User: The target is cytochrome c-555 from Chlorobiales: YDAAAGKATYDASCAMCHKTGMMGAPKVGDKAAWAPHIAKGMNVMVANSIKGYKGTKGMMPAKGGNPKLTDAQVGNAVAYMVGQSK

The starting binder is this nanobody: QVQLVESGGGLVQAGGSLRLSCAASGYTEGIITYGWFRQAPGKEREGVAAMFLLIGLTLYADSVKGRFTISRDKGKNTVYLQMDSLKPEDTATYYCAALNPLSRSEDKLQWGQGTQVTVSS

This is the structural model for those sequences.
């Protein structure tokens, strides 16, 4: 994955929830909020982001609500957010 | 640039209702998500409702589910938050936010100035 390319996708499509922690989304930079997700591994996190995920704290819509994103763009955005949140 | 202006806040008794408005202006065609947030004194800002325009999905925080409704008047570029069965713990400054991938700013997430809602017991 290309985390540097992922920043643009994050800013454009993911930031409403992941910058603010909206609806239980793990906030970028919050190591404690991200740790359970990081423990699942990159492939699982990316797959859940592509298909959508309903957790105990809230729901992430598929591709963050932007169906125009490619799977690669979603994967790169996850890599960016993980890199900021370790 | 998108500009967001909230209105409709005020003082209301517990059990009452208010309808907040968020008028969007500027390059609004690129907006893909609207959100309503609130911040009470001494607390972190929290999201209460979101509307994902590209997929037609609305989401709500558990604390407001069933009481608050986000809606949109597409012709006016205006997003609403209908707040029913208000409680004193709903007292906060309410902010509208919009995510616009086509914004010329590096920060694609745009915020309004906020409107005060006070719920008295």
């Amino acid at each position: 994955y290309d985390a540097a390319a992922g920043k643009a996708t994050y800013d454009a499509s993911c930031a409403m929830c992941h910058k603010t922690g909206m609806m239980g989304a793990p906030k970028v930079g919050d190591k404690a909020a991200w740790a359970p997700h990081i423990a699942k591994g990159m492939n699982v996190m990316v797959a859940n982001s592509i298909k959508g995920y309903k957790g105990t704290k809230g729901m992430m819509p598929a591709k963050g609500g932007n169906p125009k994103l490619t799977d690669a763009q979603v994967g790169n955005a996850v890599a960016y957010m993980v890199g900021q949140s370790k | 640039q998108v500009q967001l202006v909230e209105s409709g806040g005020g003082l209301v008794q517990a059990g009452g209702s208010l309808r907040l408005s968020c008028a969007a202006s500027g390059y609004t065609e690129g907006i893909i998500t609207y959100g309503w947030f609130r911040q009470a004194p001494g607390k972190e800002r929290e999201g209460v409702a979101a509307m994902f325009l590209l997929i037609g999905l609305t989401l709500y925080a558990d604390s407001v589910k069933g009481r608050f409704t986000i809606s949109r008047d597409k012709g006016k570029n205006t997003v609403y938050l209908q707040m029913d069965s208000l409680k004193p713990e709903d007292t906060a400054t309410y902010y509208c936010a919009a995510l616009n991938p086509l914004s010329r700013s590096e920060d694609k997430l745009q915020w309004g100035q906020g409107t005060q809602v006070t719920v008295s017991s």

Where do they meet?

Reply: Numbering each chain sequentially, the nanobody covers a mostly helical stretch of the target from Asp11 to Met22, plus a loop carrying Pro61 and Gly65 to Pro67. All three CDRs take part, along with framework residues Phe37 and Trp111. Every structure and effect here is computed, not measured.

User: Would Ala50→Ile, in the binder's CDR2, hurt how it sticks to the target?

Reply: No, it's predicted to help. Ala50 reaches only target Met22, whereas isoleucine also meets Met16 and Met23, and binder Phe52 picks up target Gly65. The larger nonpolar side chain probably fills spare room among the flexible methionines. This variant becomes the parent sequence.

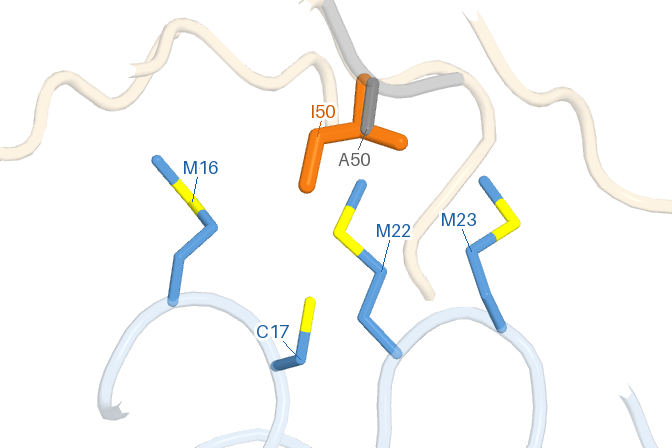
Ala50→Ile beside target Met16, Cys17, Met22 and Met23, with the old side chain gray, the new one orange and target residues blue. In every panel, a dashed line is a polar contact in that particular model; some don't hold up in repeat predictions, and the text doesn't count them.

User: Ile50→Phe: good idea or bad idea for binding?

Reply: Bad idea; predicted binding drops sharply. Isoleucine nestles among the target's methionines, but with phenylalanine the binder can't be placed reliably. A rigid ring may be too bulky for that space. Ile50 stays.

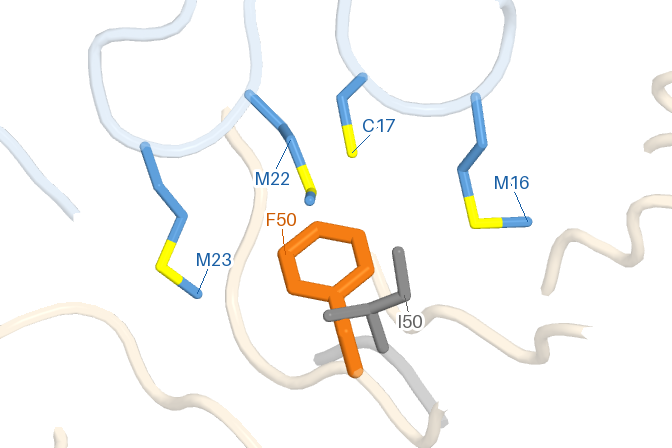
Ile50→Phe beside target Met16, Cys17, Met22 and Met23.

User: Can a variant with Thr33→Leu, Ile50→Leu and Asp107→Tyr out-bind the parent sequence?

Reply: No, it's predicted to fall far short and is dropped. In the parent sequence, Thr33 in CDR1 and Ile50 both touch target Met16, while Asp107 in CDR3 forms a salt bridge with target Lys19. Tyrosine removes that charge and the leucines alter the shape, but no dependable complex emerges to show which matters.

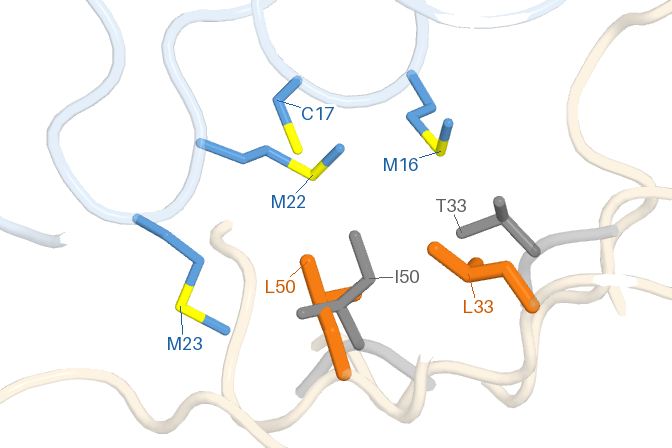
Ile50→Leu and Thr33→Leu near target Met16, Cys17, Met22 and Met23.

User: Tighter or looser binding after Leu99→Phe, Glu106→Leu and Leu109→Gly, all in CDR3?

Reply: Much looser, by prediction, with no clear binding arrangement. Leu99 normally rests against target Ala12, Ser13 and Met16, Leu109 also covers Met16, and Glu106 grazes Asp11. Enlarging one leucine while stripping away the other could spoil that fit, though the mutations can't be judged separately. None is kept.

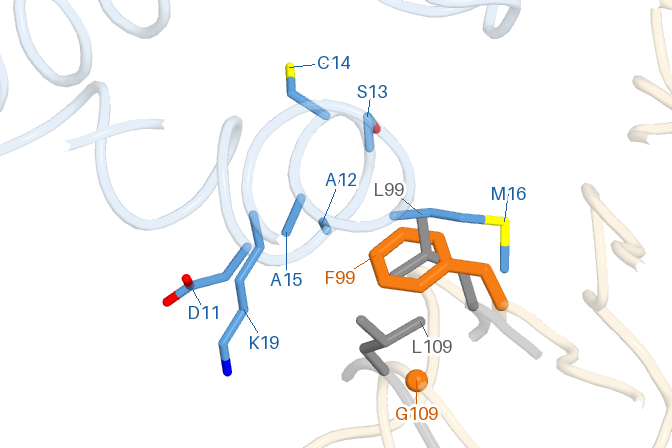
Leu99→Phe and Leu109→Gly along target Asp11 to Met16 and Lys19.

User: With Leu59→Gln in CDR2, does the binder become less sticky toward the target?

Reply: No, it's modelled as about equally sticky. Leucine only brushes target Met23 and Met59, while glutamine lies against Met59 and hydrogen-bonds to its backbone. Binder Ile55 gains target Pro61, but Phe52 loses Gly65. The new bond may merely repay the cost of taking an amide out of water. Leu59 stays.

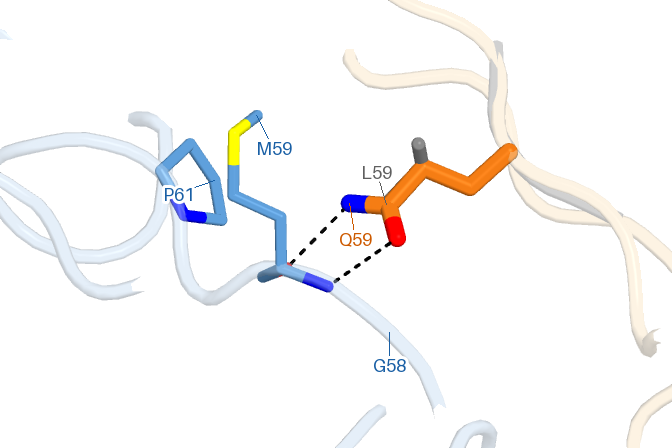
Leu59→Gln beside target Gly58, Met59 and Pro61.

User: Would Pro101→Ala in CDR3 hurt binding?

Reply: No, it's expected to help, actually. Both residues touch target Ala12, and the new contact appears elsewhere, between binder Ile32 and target Ser13. Removing proline's backbone constraint may let the loops settle better against the helix. Ala101 joins Ile50 in the parent sequence.

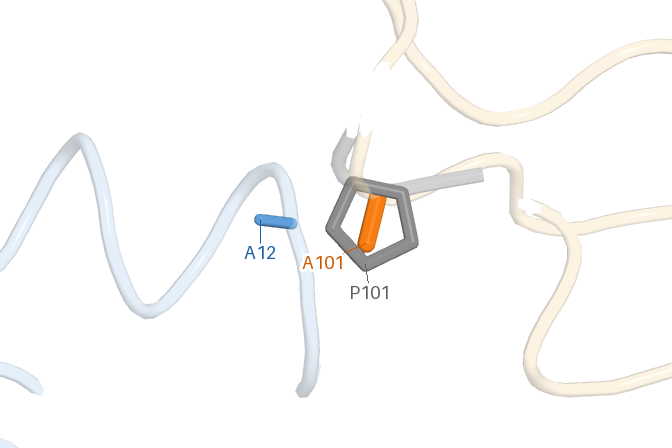
Pro101→Ala next to target Ala12.

User: Leu59→Gln on this updated parent sequence: good idea or bad idea?

Reply: Neither, really. Predicted binding holds steady. Glutamine again replaces a glancing contact with a hydrogen bond to the backbone of target Met59, and again binder Ile55 gains Pro61 as Phe52 loses Gly65. An added hydrogen bond need not be a net gain, and the mutation isn't adopted.

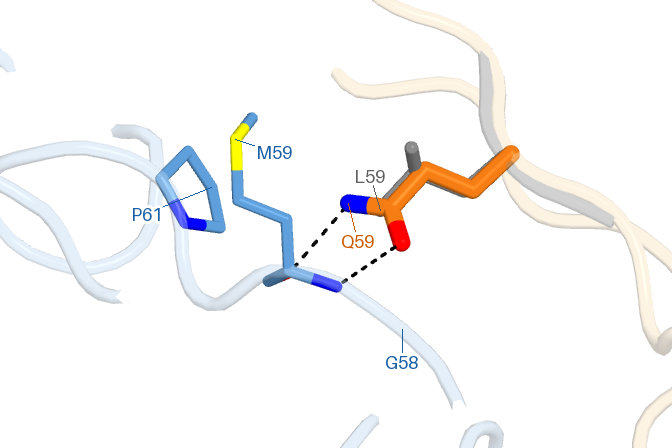
Leu59→Gln with target Gly58, Met59 and Pro61.

User: Can the Ile50→Ala, Ala101→Pro and Arg104→Pro variant out-bind the parent sequence?

Reply: No, it falls short in the prediction. Ala50 keeps target Met22 but gives up Met16 and Met23. Pro101 still meets Ala12, while binder Ile32 shifts from target Ser13 back to Asn66. Position 104 in CDR3 has no lasting contact either way. Undoing both earlier gains is the likely cause, though Pro104 could contribute. The parent sequence stands.

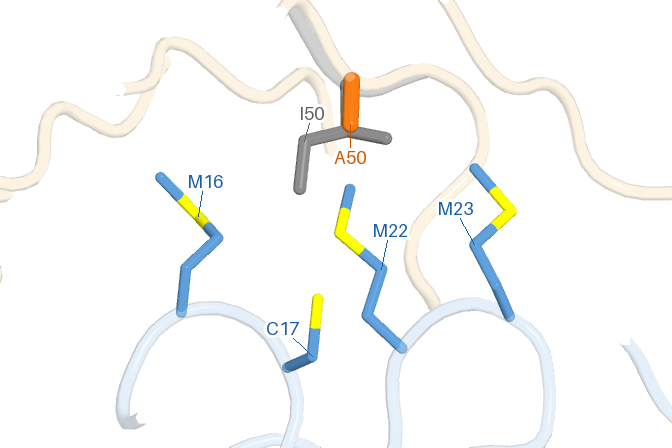
Ile50→Ala beside target Met16, Cys17, Met22 and Met23.

User: Tighter or looser after Glu106→Asp?

Reply: Neither, as computed. Both acidic side chains only skim target Asp11, so shortening this peripheral residue while keeping its charge seems to change little. Glu106 stays.

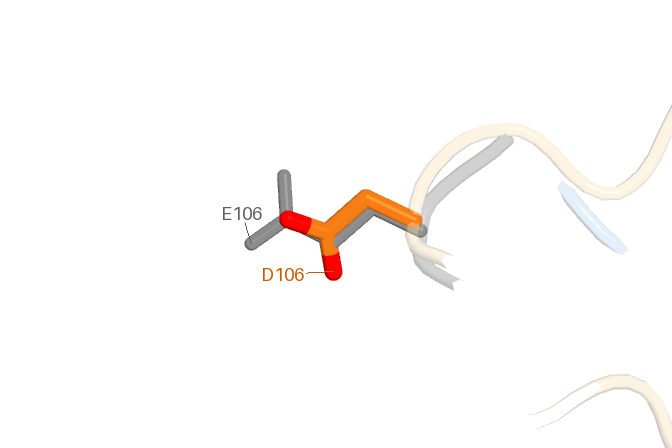
Glu106→Asp, with no target residue near enough to be drawn.

User: With Gly35→Pro, Ile50→Leu and Leu54→Val, does the binder become less sticky?

Reply: Yes, it's predicted to be far less sticky, and its position on the target becomes uncertain. In the parent sequence, Gly35 in CDR1 just reaches target Met16, Ile50 sits among the methionines, and Leu54 in CDR2 leans on Asn66 and Pro67. Proline might distort the strand around position 35, but either of the other mutations could also disturb the fit. All are discarded.

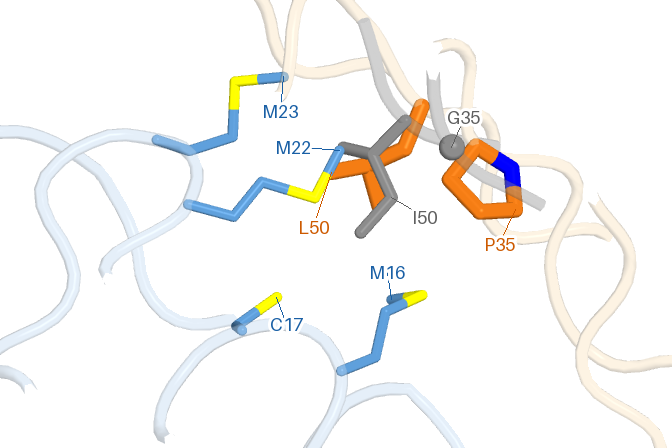
Ile50→Leu and Gly35→Pro near target Met16, Cys17, Met22 and Met23.

User: Would Tyr34→Pro, Leu57→Thr and Asp107→Tyr hurt how the binder sticks?

Reply: Yes, they're predicted to hurt badly and aren't kept. Beforehand, Tyr34 in CDR1 grazes target Met16, Leu57 in CDR2 rests on Pro61, and Asp107 pairs with Lys19. The variant has no trustworthy bound structure, so backbone strain, reduced nonpolar contact and the missing charge are all only possible explanations.

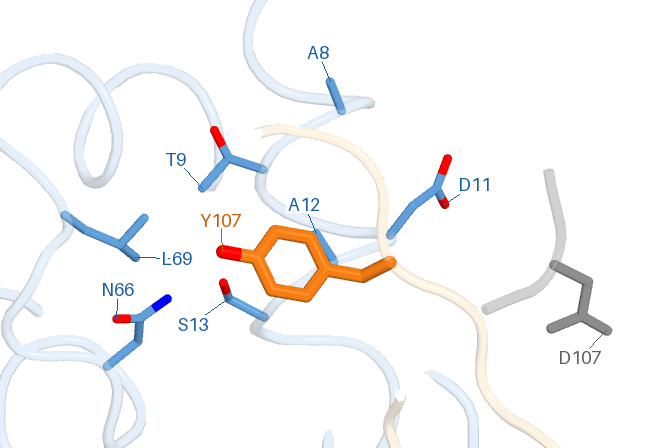
Asp107→Tyr, with the variant laid onto the earlier design's pose, near target residues including Asp11, Ala12, Ser13 and Asn66.

User: Tyr34→Met, Ala98→Ile and Asp107→Gly: good idea or bad idea?

Reply: Bad idea; modelled binding drops. Positions 34 and 98 remain at the fringe of target Met16, while glycine forfeits the salt bridge to Lys19. Binder Ala97 and Leu99 also come off Met16, although Ile32 gains Asn66. Both the lost charge pair and the looser packing plausibly matter. The parent sequence is unchanged.

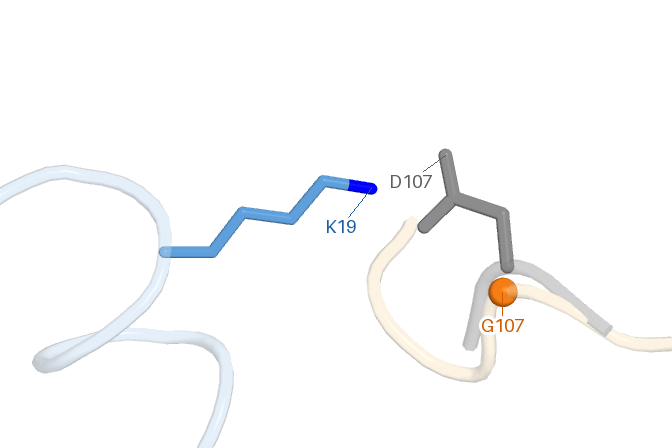
Asp107→Gly opposite target Lys19.

User: Can a variant with Leu59→Gln, Asn100→Asp and Glu106→Asp out-bind the parent sequence?

Reply: Yes, the prediction says it can. Gln59 makes its hydrogen bond to the backbone of target Met59, and binder Ile55 gains Pro61, though Ile50 loses Met23. Position 100 in CDR3 has no consistent target contact before or after, and Asp106 comes close to target Asp11, a normally unfavorable meeting of like charges.

The contacts don't really explain the gain. Gln59 and Asp106 each make little difference alone, and Asp100 isn't tested alone, so the credit belongs to the combination. All three enter the parent sequence.

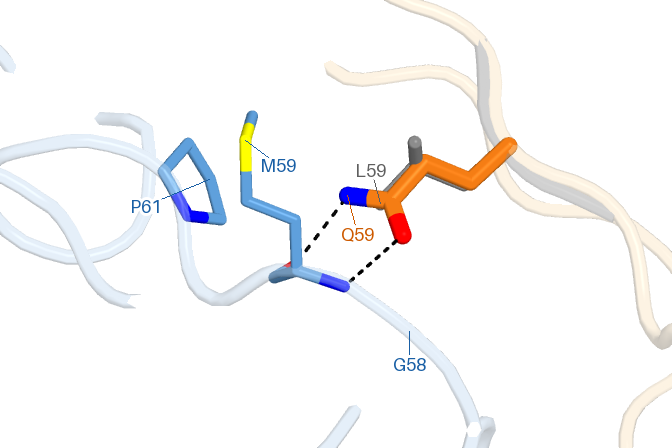
Leu59→Gln alongside target Gly58, Met59 and Pro61.

User: Tighter or looser binding after Gly35→Glu?

Reply: Far looser is the prediction, with no convincing placement of the binder. Glycine lies at the edge of target Met16, so glutamate would probably force both bulk and charge into a cramped, nonpolar spot. Gly35 stays.

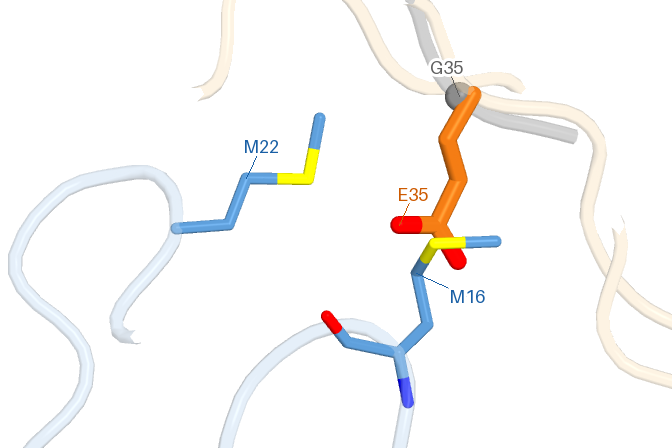
Gly35→Glu, with the variant laid onto the earlier design's pose, near target Met16 and Met22.

User: With Leu99→Gly, does the binder become less sticky?

Reply: Yes, much less sticky, as modelled. Leucine spans target Ala12, Ser13 and Met16, whereas glycine retains only a faint touch on Met16. Binder Thr33 also loses Met16, and Ala101 loses Ala12, suggesting that the leucine both covers the helix and holds its neighbors in place. Leu99 is retained.

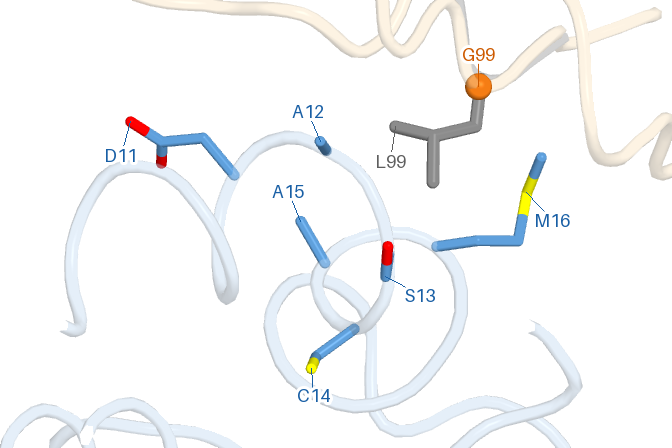
Leu99→Gly against target Asp11 to Met16.

User: Would Phe52→Ser in CDR2 hurt binding?

Reply: Yes, it's predicted to hurt. The aromatic ring lies against target Pro61, a favorable kind of pairing, while small, polar serine finds no stable partner. Binder Ala61 also loses target Met23. New contacts from Ile50 to target Met23 and from Leu57 to target Met59 apparently don't compensate, and Phe52 stays.

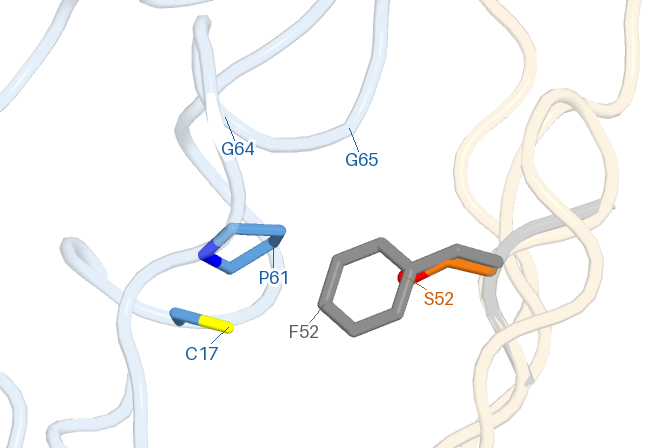
Phe52→Ser near target Cys17, Pro61, Gly64 and Gly65.

User: Which design comes out best overall?

Reply: The one carrying Ala50→Ile, Leu59→Gln, Asn100→Asp, Pro101→Ala and Glu106→Asp. It is predicted to bind far better than the starting nanobody, with a confidently modelled interface.

Its sequence is: QVQLVESGGGLVQAGGSLRLSCAASGYTEGIITYGWFRQAPGKEREGVAIMFLLIGLTQYADSVKGRFTISRDKGKNTVYLQMDSLKPEDTATYYCAALDALSRSDDKLQWGQGTQVTVSS

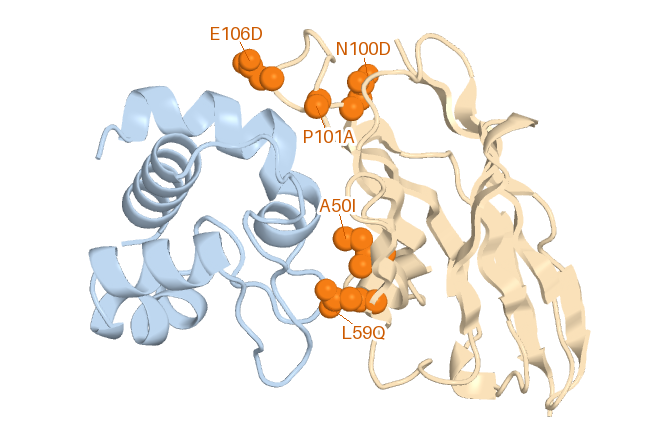
The whole final complex, with the target pale blue, the binder pale orange and side chains that differ from the start as orange spheres.

User: What does this target want from a binder?

Reply: The predictions favor well-fitted nonpolar cover over target Met16 and Met22, supplied by binder Thr33, Phe37, Ile50, Ala97, Leu99 and Leu109. Size matters: isoleucine beats both alanine and phenylalanine at position 50, and leucine far outdoes glycine at 99. Beside target Ala12, position 101 does better with alanine than proline.

On the target's loop, they favor aromatic Phe52 against Pro61, with aliphatic Leu54, Ile55 and Leu57 spread over the Pro61 to Pro67 stretch. Binder Asp107 opposite target Lys19 looks worth keeping, although it is only ever replaced alongside other mutations. Gln59, Asp100 and Asp106 are favored as a set.

They argue against putting glutamate in place of Gly35, overfilling position 50, or cutting back Phe52 or Leu99. Prolines at binder positions 34 and 35 also look risky, though that evidence comes only from combined mutations.